Researcher: The target is a HicB family antitoxin from a Megasphaera type II toxin-antitoxin system.

Target sequence: MKVSYPAIFYEEKIGNYTVFFPDFQQVTCGDDLADAEFMAKDCLSLLITIEKEDRHKIPKPTPIEDLDMHCIDSEDWEYVRAFVKMIEIDI

Starting antibody Fv: VH: EVQLLESGGGLVQPGGSLRLSCAASGFSFSFYGLSWVRQAPGKGLEWVSSISAYEDRTYYADSVKGRFTISRDNSKNTLYLQMNSLRAEDTAVYYCARFGHSALLTSSGSDVWGQGTTVTVSS VL: QAVLTQPASLSASPGASASLTCTLRSGINVNSYIIYWYQQKPGSPPQYLLRYFSDFLKQQGSGVPSRFSGSKDASANAGILLISGLQSEDEADYYCMIWYNNQYVFGGGTKLTVL

Structure prediction before any mutation:
């Protein structure tokens, strides 16, 4: 069964990434884009597992056009750019 | 109750081999990443190896790459660490741990540590 | 240069607060990392305390008292573990950890003494 959720990728100055899942309010990171994409898939797999184990409803994916790219901004956090990728895993 | 229990430690000569096991219970084993962390006598914590939940990707500390192999058997809820070409500096208590890569909001996603198993590499 | 640096020791009085720092290497921005914190008492395995990315993205470990909290000091490039209302049982070693360069990396640890 395939699931797909949007994740916001924040590219940092030295080329590492912070990855945020708005539907789960969770963050992970990666050392470069390829690592960040893998970490996002691993994180999503864990997030779905935890929601099922806690017997919570799994949230519906937010449409990309409804995402707030600045929802986790802070005054002391500067990133080069932000973009969205759909993260798909087979569970 | 989530539990991790290590076994397989012992005394071994340099150049020898040992396989550690970590029996897991109380959680959906195959869906969690797992790690080995060691602590030499009187020293701090040193991460050794991890295996991811997604696609069983393996990661190793530089000090053990090529000598240690992490693996798991989901049918037995058991994590393994195969240690080859052991050196005196591998002497430590080895902990099995469950870590996540994210800021998790629930107790079922909390990090968990075992009690440890002692490996002594000595002539 | 170590990826994470912690002071070797810290002392504080019962009832006071202790602020334990975990400083990242120059060029690694603390705001981009989840900071994990562990407590270890003599003869025991480490125990998970909490992890912190931001005030909105954090997790307290199960059974960990609310007097333990995480934060970050961006100007010092450091993760912070604050222990308020210090008790004698808080005397322990404290480790920070991050995921960096395809590895989990621990700090050297801080021995907290409650006097």

Modeller: All structures and binding outcomes here are predicted rather than measured.

Researcher: Take each chain as sequentially numbered, with H: for heavy, L: for light and no prefix for the target. Is L:F53Y with L:W99L bad news for binding?

Modeller: Yes, predicted binding suffers. Originally, L:Phe53 in CDR-L2 rests against the target's strand residues Thr18 and Val27, while L:Trp99 in CDR-L3 meets Met39. The variant has no reliable pose. Either the added hydroxyl or the lost indole might disturb that packing. The starting design remains the incumbent, our best so far.

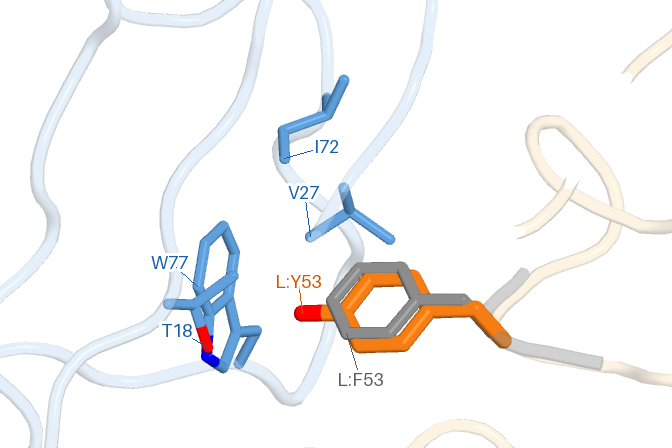
L:F53Y, with the old side chain gray, the new one orange, and target Thr18, Val27, Ile72 and Trp77 blue. The close-ups each come from a single predicted structure, whose polar contacts are dashed; the discussion ignores those that don't recur across predictions.

Researcher: Tell me plainly whether H:R57L helps or harms binding.

Modeller: It harms predicted binding and is dropped. H:Arg57 in CDR-H2 lies against Phe38 on a target helix. With leucine, the antibody cannot be placed confidently, so I can only infer that arginine's reach or charge matters.

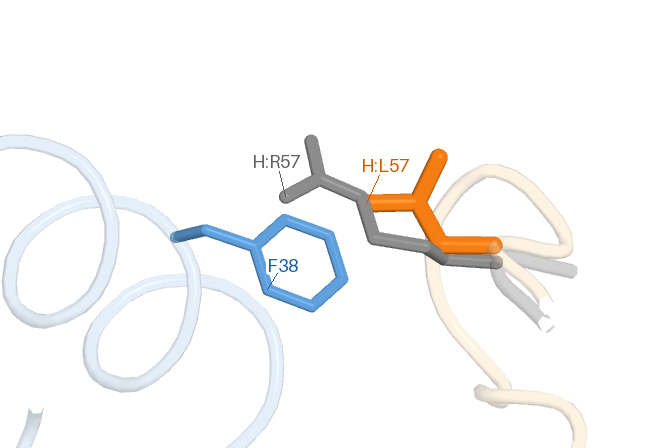
H:R57L beside target Phe38.

Researcher: How does L:L57F alter recognition of the target?

Modeller: Predicted recognition is essentially unchanged, so the incumbent stays. Both side chains at this CDR-L2 position contact Phe20, Gln25, Val27 and Ile72, although L:Ser32 loses its packing against Glu12. This largely hydrophobic patch seems to accept a ring without rewarding it.

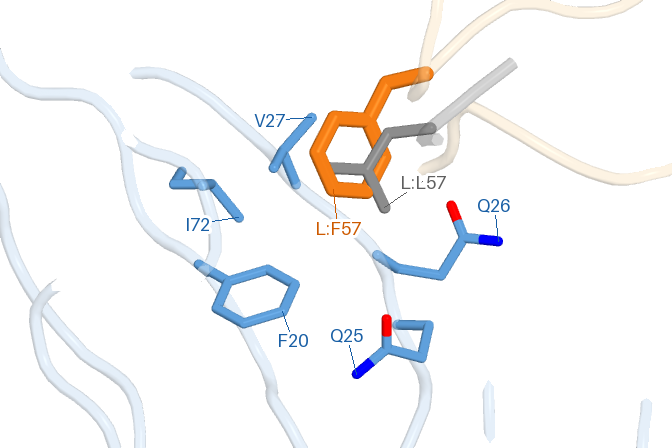
L:L57F among target Phe20, Gln25, Val27 and Ile72.

Researcher: Classify H:A53Y plus L:Y33M as affinity-enhancing, affinity-reducing or neutral.

Modeller: Neutral by prediction, and neither is kept. In CDR-H2, H:Tyr53 retains alanine's backbone hydrogen bond to Asp42 and adds contact with Ser45. In CDR-L1, L:Tyr33 leans on Cys29, whereas methionine only grazes Asn16. Elsewhere, L:Trp99 picks up Cys29 and L:Ser32 loses its hydrogen bond to Glu12. Gains and losses may cancel.

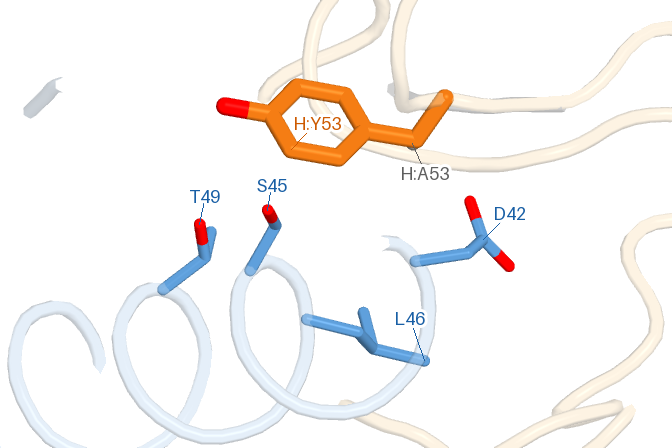
H:A53Y with target Asp42, Ser45, Leu46 and Thr49.

Researcher: Is H:Y54T with L:L57I bad news?

Modeller: Yes, modelled binding suffers, and the incumbent holds. H:Tyr54 in CDR-H2 contacts Phe38, Lys41, Asp42 and Ile89, and its backbone hydrogen-bonds to Asp42. Threonine probably cannot span that surface, while isoleucine's earlier branching might fit poorly near Phe20 and Val27. No dependable pose emerges, and either substitution could be responsible.

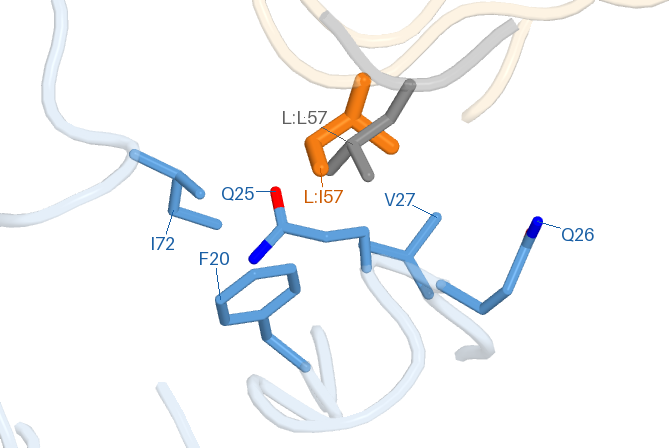
L:L57I among target Phe20, Gln25, Val27 and Ile72.

Researcher: Does H:S28Q together with H:Y54R help or harm?

Modeller: It harms computed binding, so both are discarded. H:Ser28 in CDR-H1 hydrogen-bonds to Glu53 through backbone and side chain, an arrangement the longer glutamine might upset. Arginine replaces the broad H:Tyr54 ring with a flexible positive group, potentially near the positive Lys41. Without a trustworthy pose, both explanations remain guesses.

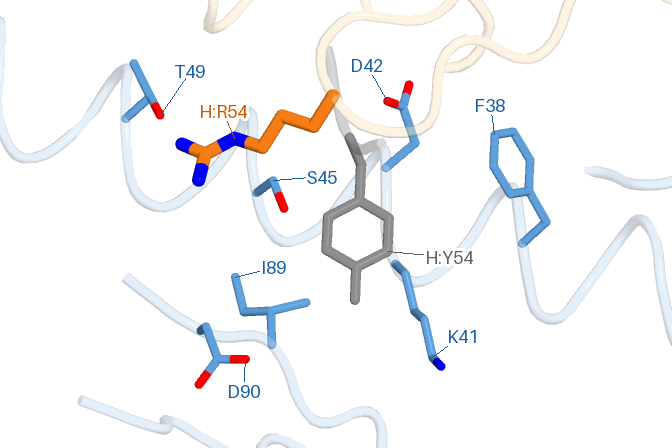
H:Y54R with target Phe38, Lys41, Asp42 and Ile89.

Researcher: What does L:F53S do to recognition?

Modeller: Predicted recognition worsens, and phenylalanine stays. The variant's placement is uncertain, but small, polar serine is unlikely to cover Thr18 and Val27 as the ring does. This substitution comes alone, so it supports a role for L:Phe53 more directly than the paired round with tyrosine.

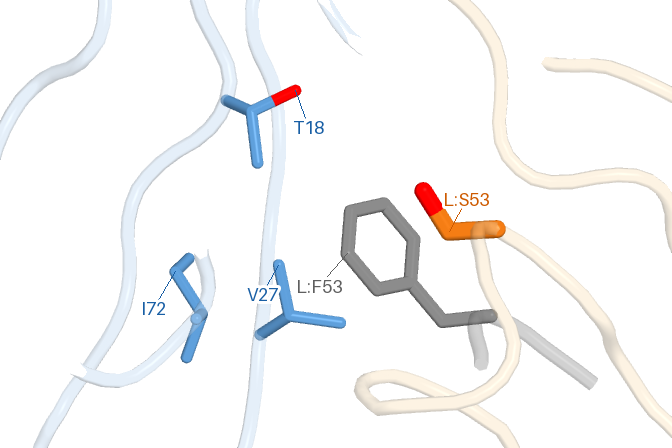
L:F53S near target Thr18, Val27 and Ile72.

Researcher: How would you classify H:S102R plus L:L57N?

Modeller: Affinity-reducing in the prediction, so neither carries forward. H:Ser102 in CDR-H3 sits against Cys43, where arginine may be too bulky. Asparagine in place of L:Leu57 would bring a polar amide to Phe20, Val27 and Ile72. There is no convincing pose, and the effects cannot be separated.

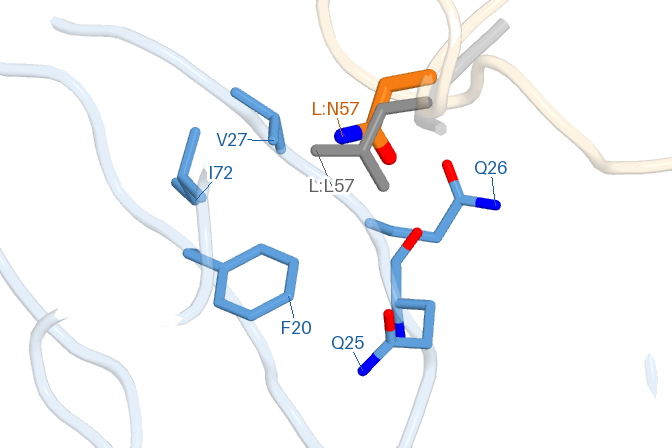
L:L57N among target Phe20, Gln25, Val27 and Ile72.

Researcher: Real talk, is H:G100Y bad news for binding?

Modeller: No, good news: predicted binding rises, making this the incumbent. Glycine at this CDR-H3 position scarcely reaches Leu46, whereas tyrosine packs against that helix residue. The ring plausibly fills empty space over a hydrophobic side chain. That apparently outweighs losing the H:Thr106 hydrogen bond to Asp54 and the L:Leu57 contact with Gln25.

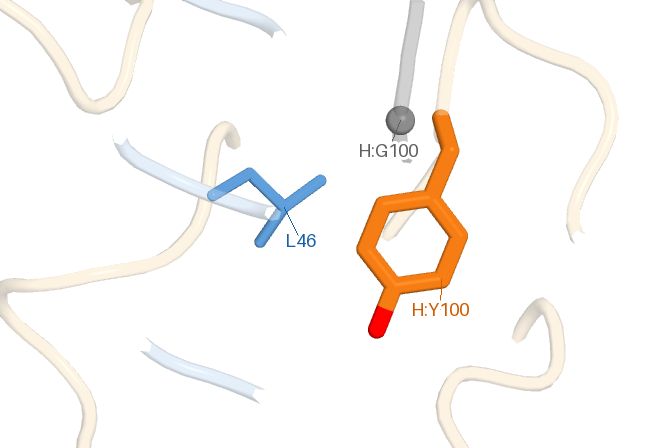
H:G100Y beside target Leu46.

Researcher: On that background, does H:R57Y help or harm?

Modeller: It harms modelled binding, so arginine stays. Tyrosine still contacts Phe38, and L:Asn31 gains packing against Asp76, but H:His101 loses its backbone hydrogen bond to Thr28. With leucine also faring worse, a hydrophobic partner for Phe38 seems insufficient. Arginine's charge may suit this helix, which carries Asp35 and Asp42.

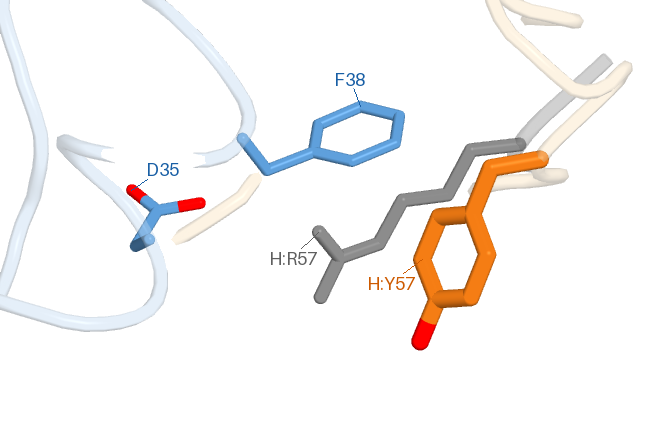
H:R57Y with target Asp35 and Phe38.

Researcher: How does H:S102N alter recognition?

Modeller: Computed recognition is about the same, and the incumbent stands. Its serine now rests against Thr28. Asparagine hydrogen-bonds to Thr28 and Asp42 and contacts Cys43, while neighbouring H:His101 loses its backbone bond to Thr28. The new bonds may merely repay that loss and the cost of removing water from an amide.

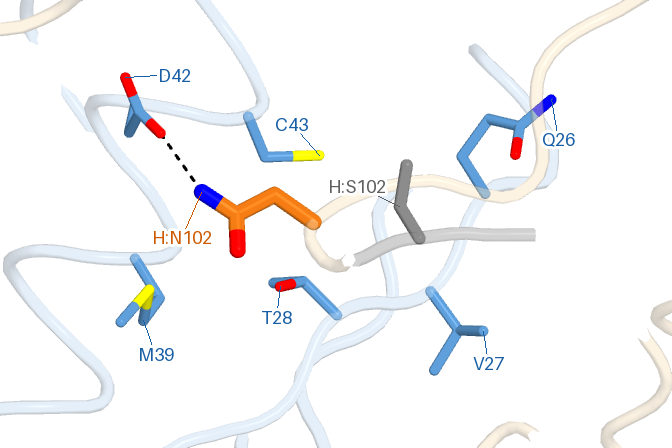
H:S102N with target Thr28, Asp42 and Cys43.

Researcher: Classify H:F31Y combined with L:F56T.

Modeller: Predicted to be affinity-enhancing, and both join the incumbent. In CDR-H1, tyrosine keeps phenylalanine's contact with Thr49. In CDR-L2, L:Phe56 only brushes Gln25, and threonine makes no persistent contact. Elsewhere, H:Ser102 regains Cys43, H:Thr106 recovers its hydrogen bond to Asp54, and L:Asn31 packs against Asp76. The benefit may come from the loops settling differently, but neither substitution can take individual credit.

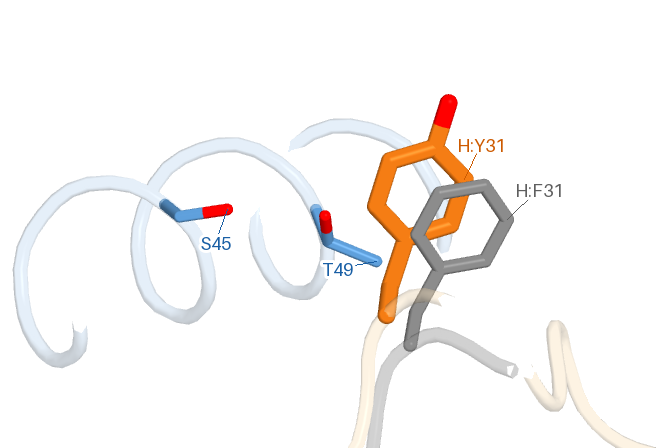
H:F31Y near target Ser45 and Thr49.

Researcher: Is H:L104S bad news?

Modeller: No, the prediction is neutral news, and the incumbent keeps leucine. Serine gives up this CDR-H3 residue's packing against Val27, and H:Ser102 loses Cys43, but the backbone hydrogen bond to Gln26 survives. The main chain may matter more here than the hydrophobic side chain.

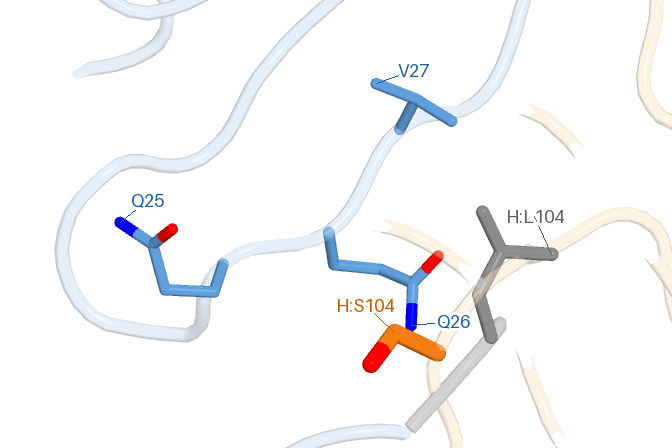
H:L104S beside target Gln25, Gln26 and Val27.

Researcher: Plainly, does H:Y54S with L:Y100N help or harm?

Modeller: It harms predicted binding, and neither is retained. Serine barely reaches Phe38, surrendering H:Tyr54's broad packing and backbone bond to Asp42. H:Thr106 also loses its bond to Asp54, though H:Arg57 gains a salt bridge with Asp35. In CDR-L3, L:Tyr100 and its replacement both just skim Asp31. That points toward the heavy-chain substitution as the cause, without isolating it.

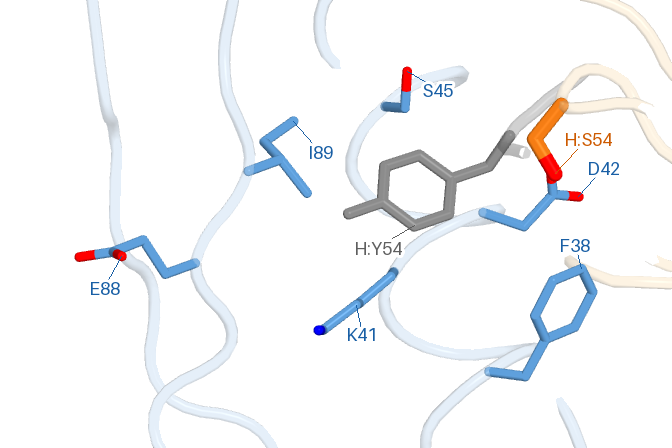
H:Y54S with target Phe38, Lys41, Asp42 and Ile89.

Researcher: How does H:A53G change recognition?

Modeller: Predicted recognition improves, and glycine enters the incumbent. Alanine by now makes only glancing contact with Asp42, as does glycine, so the contacts do not explain the gain. Glycine allows more backbone conformations, which might help. Simple crowding seems less likely, since tyrosine is tolerated here in a paired round.

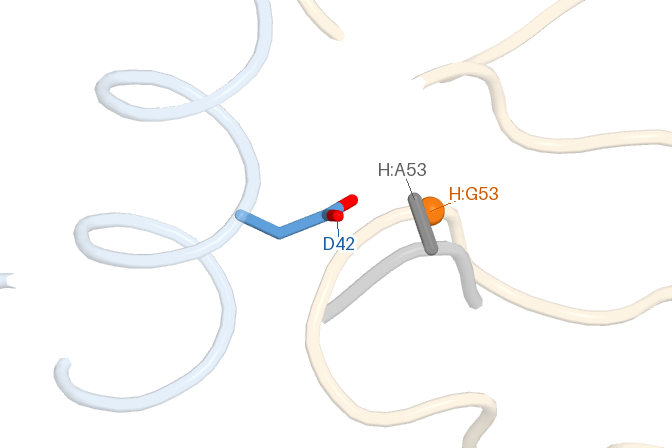
H:A53G beside target Asp42.

Researcher: Is L:Y33R affinity-enhancing, affinity-reducing or neutral?

Modeller: Neutral as modelled, so tyrosine stays. In the incumbent it hardly touches Asp31, whereas arginine forms a salt bridge there. Meanwhile, H:Tyr54 loses its packing against Phe38. That loss, or the cost of pulling charges out of water, may offset the attraction.

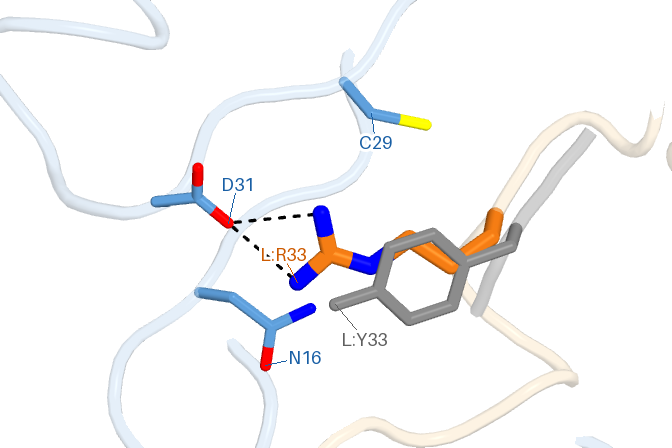
L:Y33R with target Asn16, Cys29 and Asp31.

Researcher: Which design comes out best overall?

Modeller: The one carrying H:G100Y, H:F31Y, L:F56T and H:A53G. Its predicted binding is far better than the starting design's, and its interface is modelled with confidence.

Its sequence is: VH: EVQLLESGGGLVQPGGSLRLSCAASGFSFSYYGLSWVRQAPGKGLEWVSSISGYEDRTYYADSVKGRFTISRDNSKNTLYLQMNSLRAEDTAVYYCARFYHSALLTSSGSDVWGQGTTVTVSS VL: QAVLTQPASLSASPGASASLTCTLRSGINVNSYIIYWYQQKPGSPPQYLLRYFSDTLKQQGSGVPSRFSGSKDASANAGILLISGLQSEDEADYYCMIWYNNQYVFGGGTKLTVL

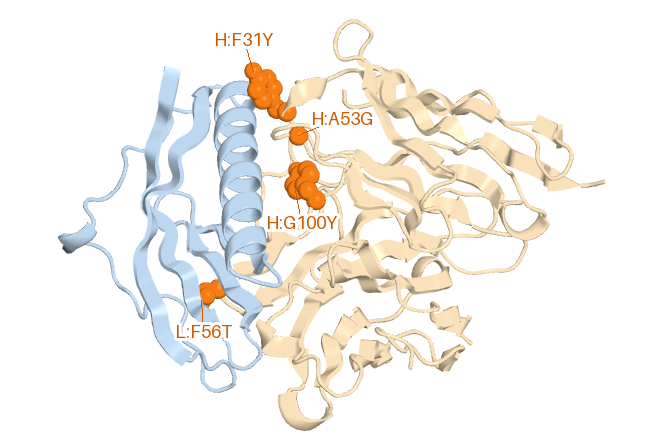
The whole final complex, with the target pale blue, the binder pale orange and side chains that differ from the start as orange spheres.

Researcher: What does this target want from a binder?

Modeller: Along its helices, the predictions favor aromatic coverage: H:Tyr100 on Leu46, and H:Tyr54 across Phe38, Lys41, Asp42 and Ser45, extending to the strand residue Ile89. They also prefer the long, positive H:Arg57 beside Phe38 and the flexible H:Gly53. H:Tyr31 and L:Thr56 are supported only as a pair.

On the strands, they favor hydrophobic side chains, with L:Phe53 over Thr18 and Val27, and L:Leu57 or phenylalanine against Phe20 and Val27. L:Trp99 covers helical Met39. Hydrogen bonds link H:Ser28 and H:Tyr32 to Glu53, H:Ser108 to Asp54, and the CDR-L3 backbone to Asp31, though no round isolates their value.

The predictions argue against serine at L:Phe53 and leucine or tyrosine at H:Arg57. Every variant replacing H:Tyr54 also fares worse, although each carries another substitution. Extra hydrogen bonds from H:Asn102 or a salt bridge from L:Arg33 bring no clear computed gain, so preserving the existing packing and covering Leu46 look more useful than adding polar contacts.